# Mutating a nanobody against a MORN repeat variant

The target is a MORN repeat variant from Candidatus Izimaplasma bacterium HR2.

Target sequence: MKLKGIDLIGEYTIKYFDDYLEILDENNNRIYYENSYDYWTKREYDECNNEIYFENSDKYWFRKEFDKNNNQIYFEDSDRFWIKREFDKNNNEIYYENSRGIIIGNRPKEVKQYTVAELEKLLNQKIEIIAES

Starting nanobody binder, numbered sequentially along the chain: QVQLVESGGGLVQAGGSLRLSCAASGAISSLAAMTWFRQAPGKEREFVAAVMLEYGYTTYLPSVKGRFTISRDNAKNTVYLQMSSLKPEDTAVYYCGGSVDEDHLYSGFVDYWGQGTQVTVSS

All structures and outcomes here are model-based predictions, and none has been tested experimentally.

## Round 1: Asp103 to Asn

What verdict would you give Asp103 to Asn, in the binder's CDR3 loop? Very unfavourable: predicted binding drops sharply from that of the starting design.

Asp103 forms salt bridges with the target's Arg30 and Arg43, hydrogen-bonds to Thr41 and packs against Tyr33. With Asn, the binder cannot be placed reliably. Asn is nearly the same shape but neutral, which suggests that the negative charge matters between these arginines.

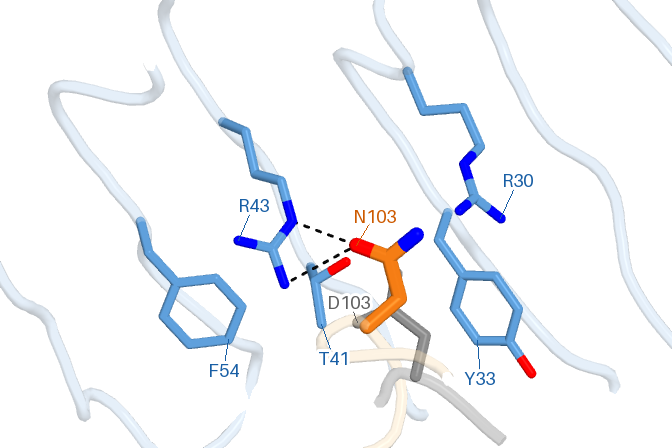
Asp103 to Asn near the target's Arg30, Thr41 and Arg43, with the old side chain gray, the new one orange and target residues blue. Each close-up shows one of several predicted models, with close polar atoms joined by dashes; the discussion ignores those that don't recur across predictions.

## Round 2: Met52 to His

If you tried Met52 to His in CDR2, what would you anticipate? A decline in predicted binding.

Met52 rests against the target's Phe54, while His makes no lasting contact. The binder's Tyr57 moves onto Phe54 and its Thr59 hydrogen-bonds to the target's Asp58, but hydrogen bonds from Tyr55 to the target's Glu51 and from Tyr57 to Asp58 disappear. Flexible, nonpolar Met probably fits this aromatic surface better than a polar ring does.

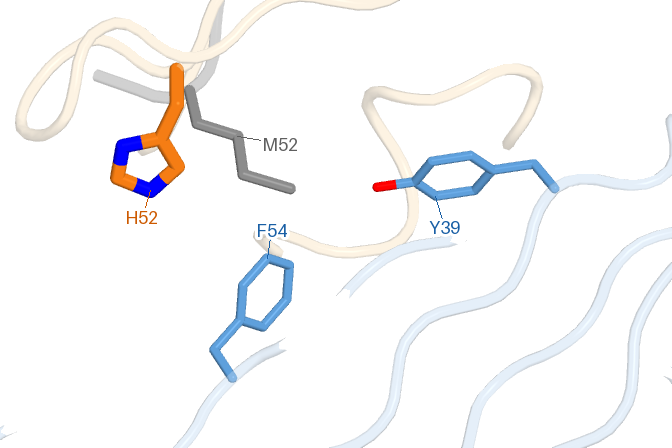
Met52 to His, with the target's Tyr39 and Phe54.

## Round 3: Asp103 to Leu

Is the Asp103 to Leu variant better, worse or a tie? Much worse, the prediction says.

Again no dependable binding arrangement emerges. Leu branches like Asp, but can neither pair with the target's Arg30 and Arg43 nor hydrogen-bond to Thr41. A hydrophobic side chain seems a poor substitute at this charged spot.

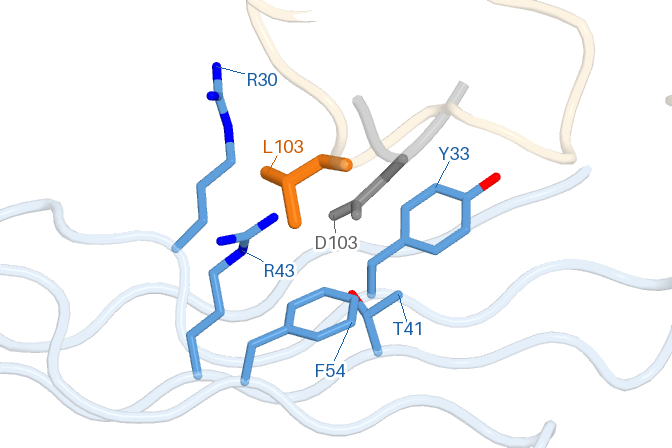
Asp103 to Leu, with the target's Arg30, Tyr33, Thr41 and Arg43.

## Round 4: His104 to Leu

Does the binder hold the target better with His104 to Leu in CDR3? No, it is predicted to bind worse.

His104 packs against the target's Tyr20 and Tyr33. A flat ring may nestle against these tyrosines in a way that Leu cannot, although the variant's position on the target is too uncertain to show what changes.

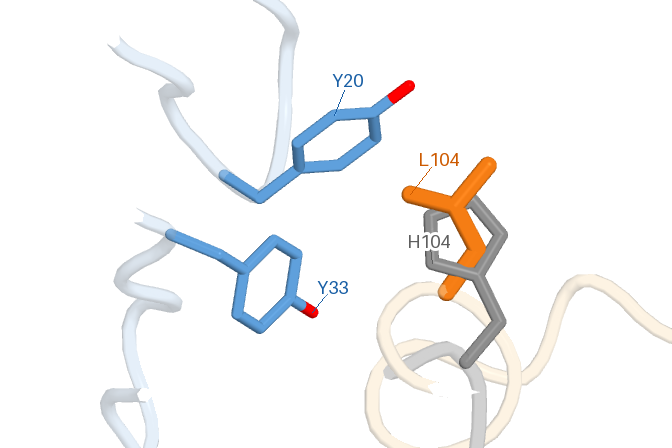
His104 to Leu, with the target's Tyr20 and Tyr33.

## Round 5: Tyr55 to Phe

If we introduce Tyr55 to Phe in CDR2, should the binder improve? No, expect a decline.

Tyr55 packs against the target's Phe62, Lys64 and Phe75, and hydrogen-bonds to Glu51 and Lys64. Phe keeps the packing but, lacking the hydroxyl, loses the hydrogen bonds. The polar tip therefore appears to add something beyond the ring itself.

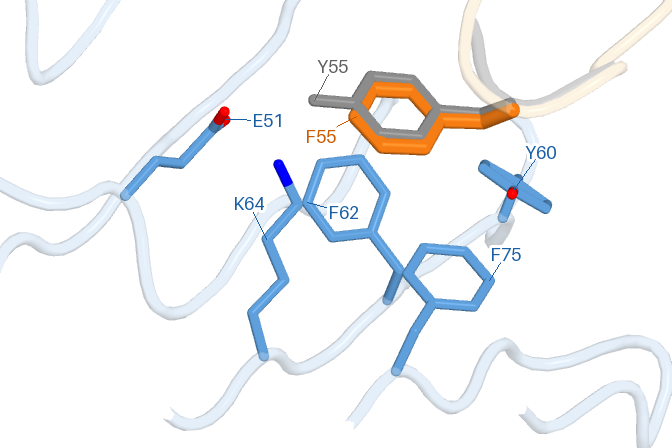
Tyr55 to Phe, with the target's Glu51, Phe62, Lys64 and Phe75.

## Round 6: Ala32 to Gly

How would you judge Ala32 to Gly in CDR1? Favourable: predicted binding goes up, and this becomes the best design so far.

Neither residue stays in contact with the target. Elsewhere, the binder's Tyr57 now packs against the target's Asn56, and Asp103 stops packing against Arg30 while keeping the salt bridge. These shifts do not clearly explain the gain. Removing a methyl group may let the loops settle differently.

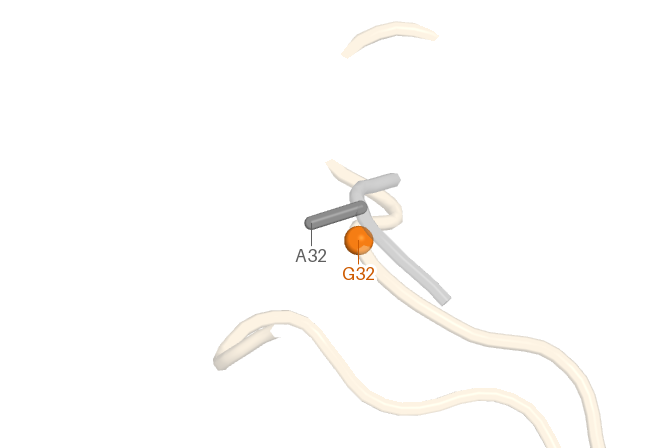
Ala32 to Gly, with no target residue close enough to draw.

## Round 7: Tyr55 to Phe

With Gly32 in place, what would you anticipate from Tyr55 to Phe? A decline in modelled binding relative to the best design so far.

The hydrogen bonds to the target's Glu51 and Lys64 vanish again. This time the ring also leaves Phe75, retaining Phe62 and Lys64, while the binder's Asp103 regains its packing against Arg30. The same result in a second background strengthens the case for the hydroxyl.

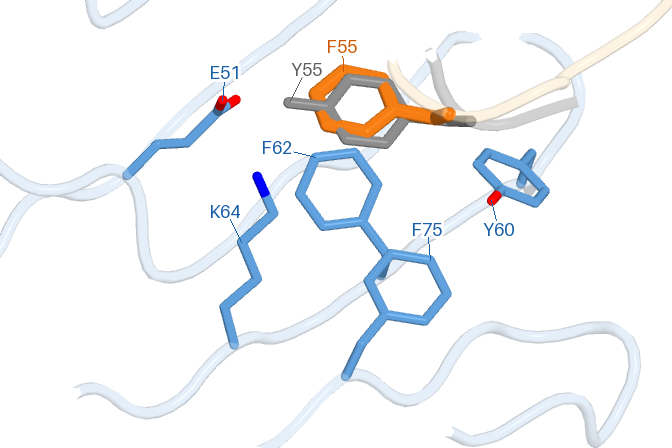
Tyr55 to Phe in the Gly32 design, with the target's Glu51, Phe62, Lys64 and Phe75.

## Round 8: Phe109 to Leu

Would you call Phe109 to Leu, in CDR3, better, worse or a tie? A predicted tie, so Phe stays.

In the best design so far, Phe109 lies against the target's Asp19, Tyr20, Asn35 and Tyr37. Leu reaches only Tyr20. Since that loss has little effect, the ring's broad contact probably contributes less than its extent suggests.

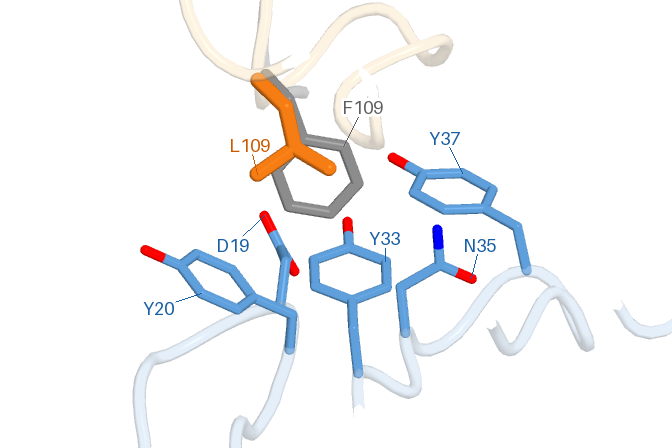
Phe109 to Leu, with the target's Asp19, Tyr20, Asn35 and Tyr37.

## Round 9: Thr58 to Tyr

Does Thr58 to Tyr in CDR2 make the binder bind better? No, the prediction is about the same, and Thr is kept.

Neither side chain engages the target steadily, so the added ring apparently finds no partner. The binder's Tyr55 loses its hydrogen bond to the target's Lys64 without an evident penalty, a hint that this bond alone is not decisive.

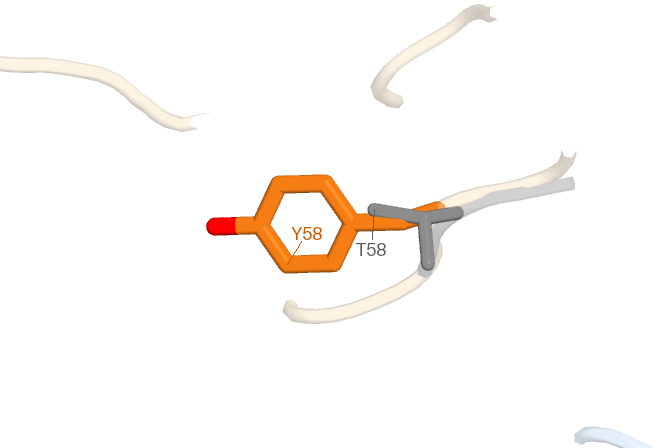
Thr58 to Tyr, with no target residue near enough to be shown.

## Round 10: Asp103 to Glu

Should we expect an improvement from Asp103 to Glu? No, expect binding to decline.

Glu preserves the salt bridges to the target's Arg30 and Arg43 and the hydrogen bond to Thr41, and adds packing against Arg30. However, the binder's Asp101 now sits near the target's Glu22, a like charge. The contacts do not settle the cause, but the extra methylene may strain a site that fits Asp.

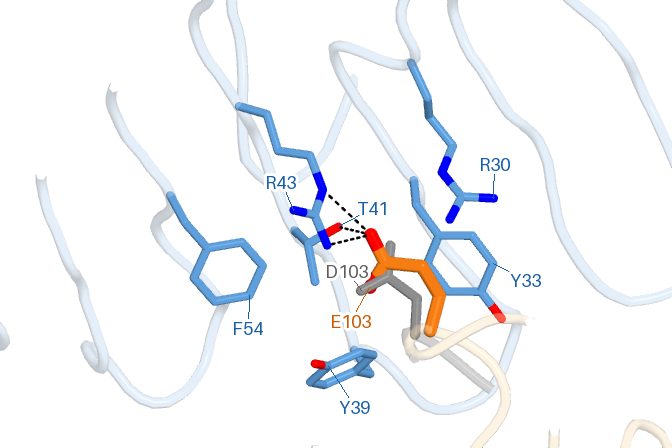
Asp103 to Glu, with the target's Arg30, Tyr33, Thr41 and Arg43.

## Round 11: Phe109 to Gln

What is your verdict on Phe109 to Gln? Favourable: computed binding rises, and Gln109 joins Gly32 in the best design so far.

Gln gives up packing against the target's Asp19, Asn35 and Tyr37, keeps Tyr20 and adds a hydrogen bond to Tyr33. Leu also kept Tyr20 yet only tied, so the polar amide may be the advantage. The binder's Asp101 approaches the target's Glu22 here too, so that proximity alone is unlikely to explain the previous round.

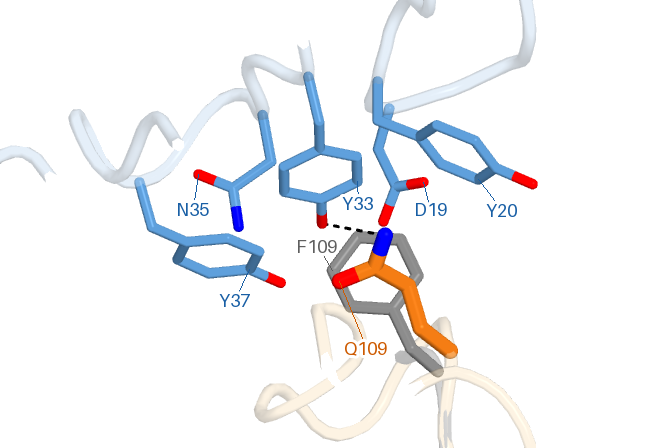
Phe109 to Gln, with the target's Asp19, Tyr20, Tyr33, Asn35 and Tyr37.

## Round 12: Tyr55 to Arg

If you tried Tyr55 to Arg, what outcome would you anticipate? A steep decline in predicted binding.

Tyr55 now packs against the target's Phe62, Lys64 and Phe75 and hydrogen-bonds to Lys64. Arg retains only the Phe62 packing. It gains a salt bridge to Glu51, and the binder's Tyr57 gains a hydrogen bond to Asn56, but the new positive charge lies close to the target's Arg43 and Lys64. Repulsion and lost packing probably outweigh those gains.

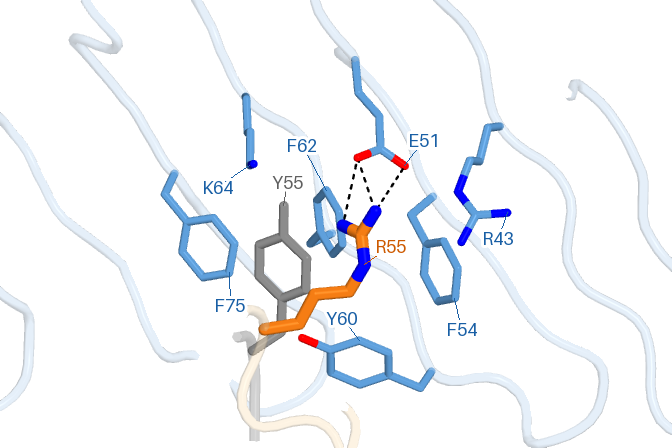
Tyr55 to Arg, with the target's Arg43, Glu51, Phe62, Lys64 and Phe75.

## Round 13: Tyr57 to Val

Is Tyr57 to Val, in CDR2, better, worse or a tie? Far worse, by prediction.

Tyr57 lies along the target's Asn56, Asp58 and Tyr60 and hydrogen-bonds to Asp58. Val touches Tyr60 and Phe62, but loses Asn56 and Asp58 entirely. It seems too short to span this patch, and it has no hydroxyl to offer.

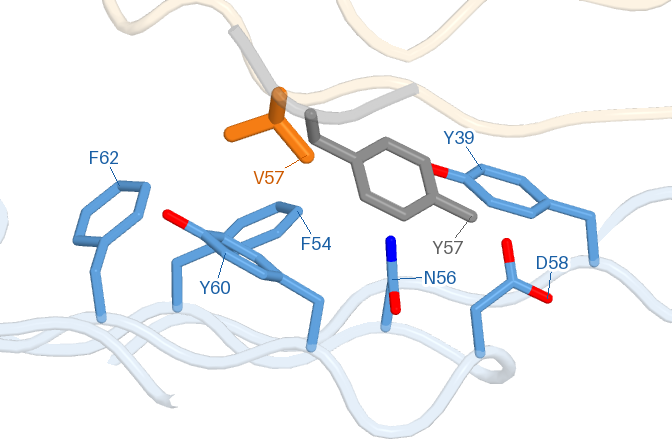
Tyr57 to Val, with the target's Asn56, Asp58, Tyr60 and Phe62.

## Round 14: Asp103 to Glu

With Gly32 and Gln109 present, does Asp103 to Glu give better binding? No, it is predicted to be much worse.

Here Asp103 also has a backbone hydrogen bond to the target's Tyr33. Glu loses this and the salt bridge to Arg30, while keeping its links to Arg43 and Thr41. The binder's Tyr57 also trades packing against the target's Asn56 and Asp58 for a hydrogen bond to Asn56. Position 103 appears to need the right length as well as the right charge.

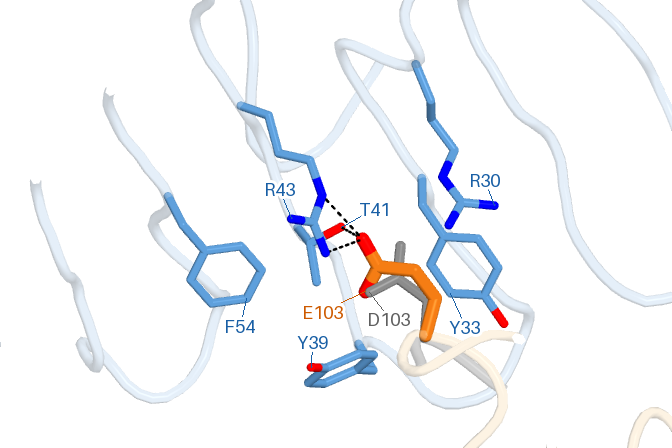
Asp103 to Glu in the Gly32 and Gln109 design, with the target's Arg30, Tyr33, Thr41 and Arg43.

## Round 15: Tyr57 to Arg

If we introduce Tyr57 to Arg, should we expect an improvement? No, expect a large decline.

Arg could in principle pair with the target's Asp58, but the model finds no convincing placement for this binder. A flexible, charged chain probably cannot replace the tyrosine's flat packing along Asn56, Asp58 and Tyr60.

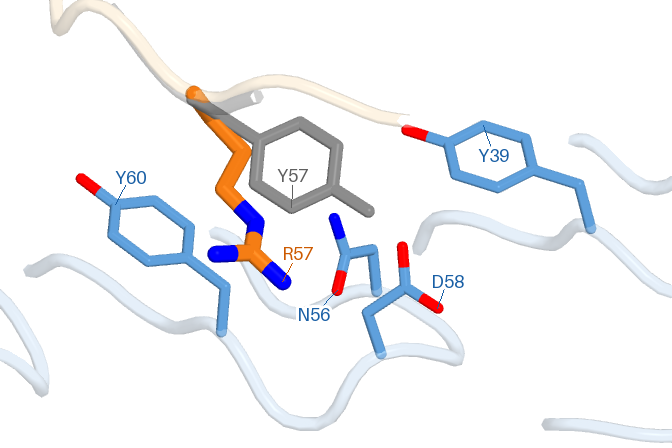
Tyr57 to Arg, with the target's Asn56, Asp58 and Tyr60.

## Round 16: Tyr57 to Leu

What verdict would you give Tyr57 to Leu? Strongly unfavourable: predicted binding falls a long way.

This variant also lacks a trustworthy binding arrangement. Leu is larger than Val, but offers neither a ring for the target's Tyr60 nor a hydroxyl for Asp58. The substitutions at position 57 all remove both features, so they cannot tell us which matters more.

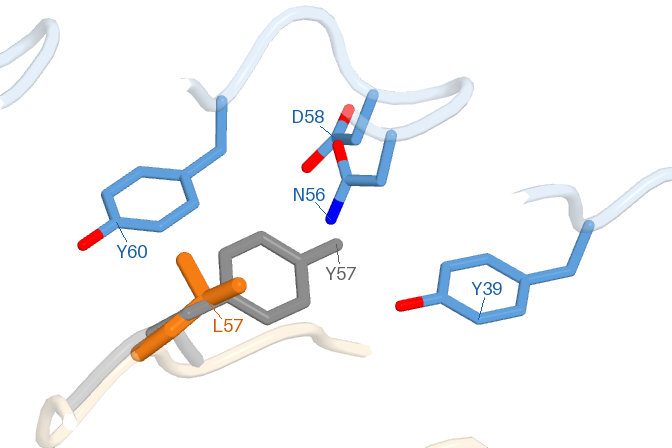
Tyr57 to Leu, laid onto the earlier design's pose, with the target's Asn56, Asp58 and Tyr60.

## Round 17: Asp101 to Tyr

What would you anticipate from Asp101 to Tyr in CDR3? A severe decline in computed binding.

Asp101 forms a salt bridge with the target's Arg30 while lying near the like-charged Glu22. Tyr removes the charge behind both attraction and repulsion, and the binder's placement becomes uncertain. The salt bridge may be worth more than the repulsion costs, or the bulky ring may not fit.

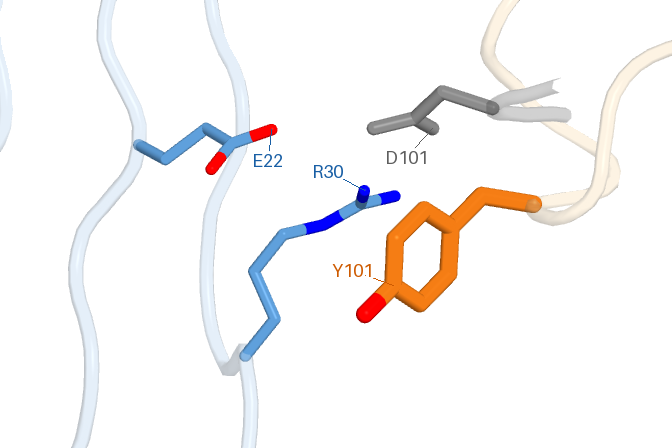
Asp101 to Tyr, with the target's Glu22 and Arg30.

## Round 18: Tyr106 to Ile

Would you rate Tyr106 to Ile, in CDR3, as better, worse or a tie? Better in the prediction, and the mutation is kept.

Tyr106 packs against the target's Tyr37 and Tyr39. Ile keeps Tyr39, and the binder's Ser107 takes over at Tyr37. The binder's Asp101 no longer sits near the target's Glu22, while Gln109 loses its hydrogen bond to Tyr33. The smaller side chain may let CDR3 settle more comfortably, and that hydrogen bond appears dispensable.

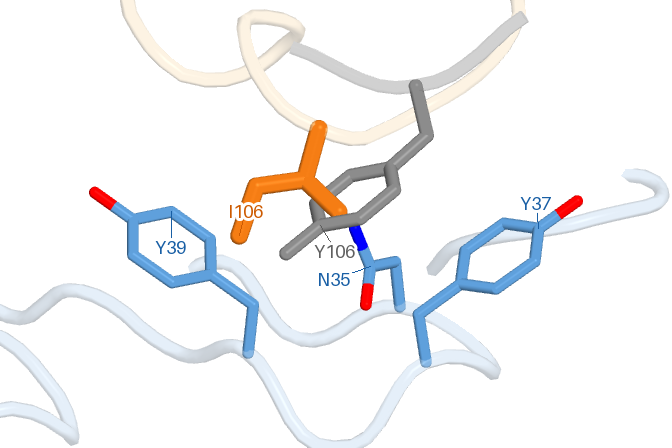
Tyr106 to Ile, with the target's Asn35, Tyr37 and Tyr39.

## The best design overall

The best design carries Ala32 to Gly, Phe109 to Gln and Tyr106 to Ile. It is predicted to bind far better than the start, with moderate confidence in the modelled interface.

Final sequence: QVQLVESGGGLVQAGGSLRLSCAASGAISSLGAMTWFRQAPGKEREFVAAVMLEYGYTTYLPSVKGRFTISRDNAKNTVYLQMSSLKPEDTAVYYCGGSVDEDHLISGQVDYWGQGTQVTVSS

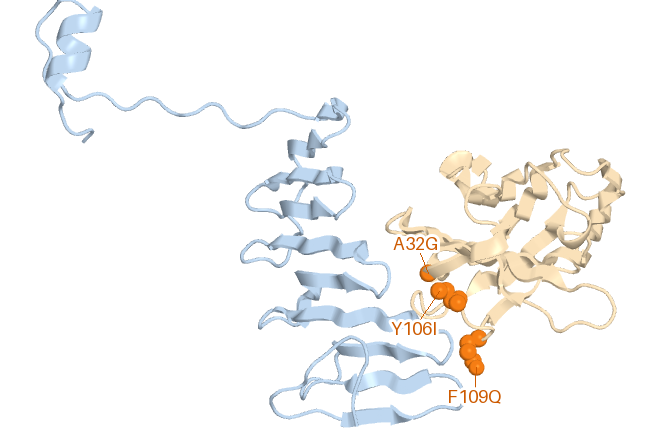
The whole final complex, with the target pale blue, the binder pale orange and the side chains that differ from the start as orange spheres.

## What this target wants from a binder

The predictions favor an acidic CDR3 facing the target's arginines. The binder's Asp103 links Arg30, Arg43 and Thr41, and its short, negative side chain beats neutral or longer replacements. Asp101 also pairs with Arg30, and His104 supplies a ring against Tyr20 and Tyr33. The binder's Glu102 pairs with Arg43 and Leu105 packs against Tyr39, though neither was varied.

In CDR2, the predictions favor Met52 against the target's Phe54, Tyr55 with its hydroxyl beside Phe62, Lys64 and Phe75, and Tyr57 across Asp58 and Tyr60.

The modelled gains come from smaller side chains: Gly at binder position 32, hydrophobic Ile at 106 and polar Gln at 109. Neither Gly32 nor Gln109 makes steady contact in the final complex, so their benefit may be indirect. The changes to avoid, on these predictions, are neutralizing or lengthening Asp103, putting a bulky neutral ring at 101, placing a positive charge at 55, and removing the ring at 57 or 104.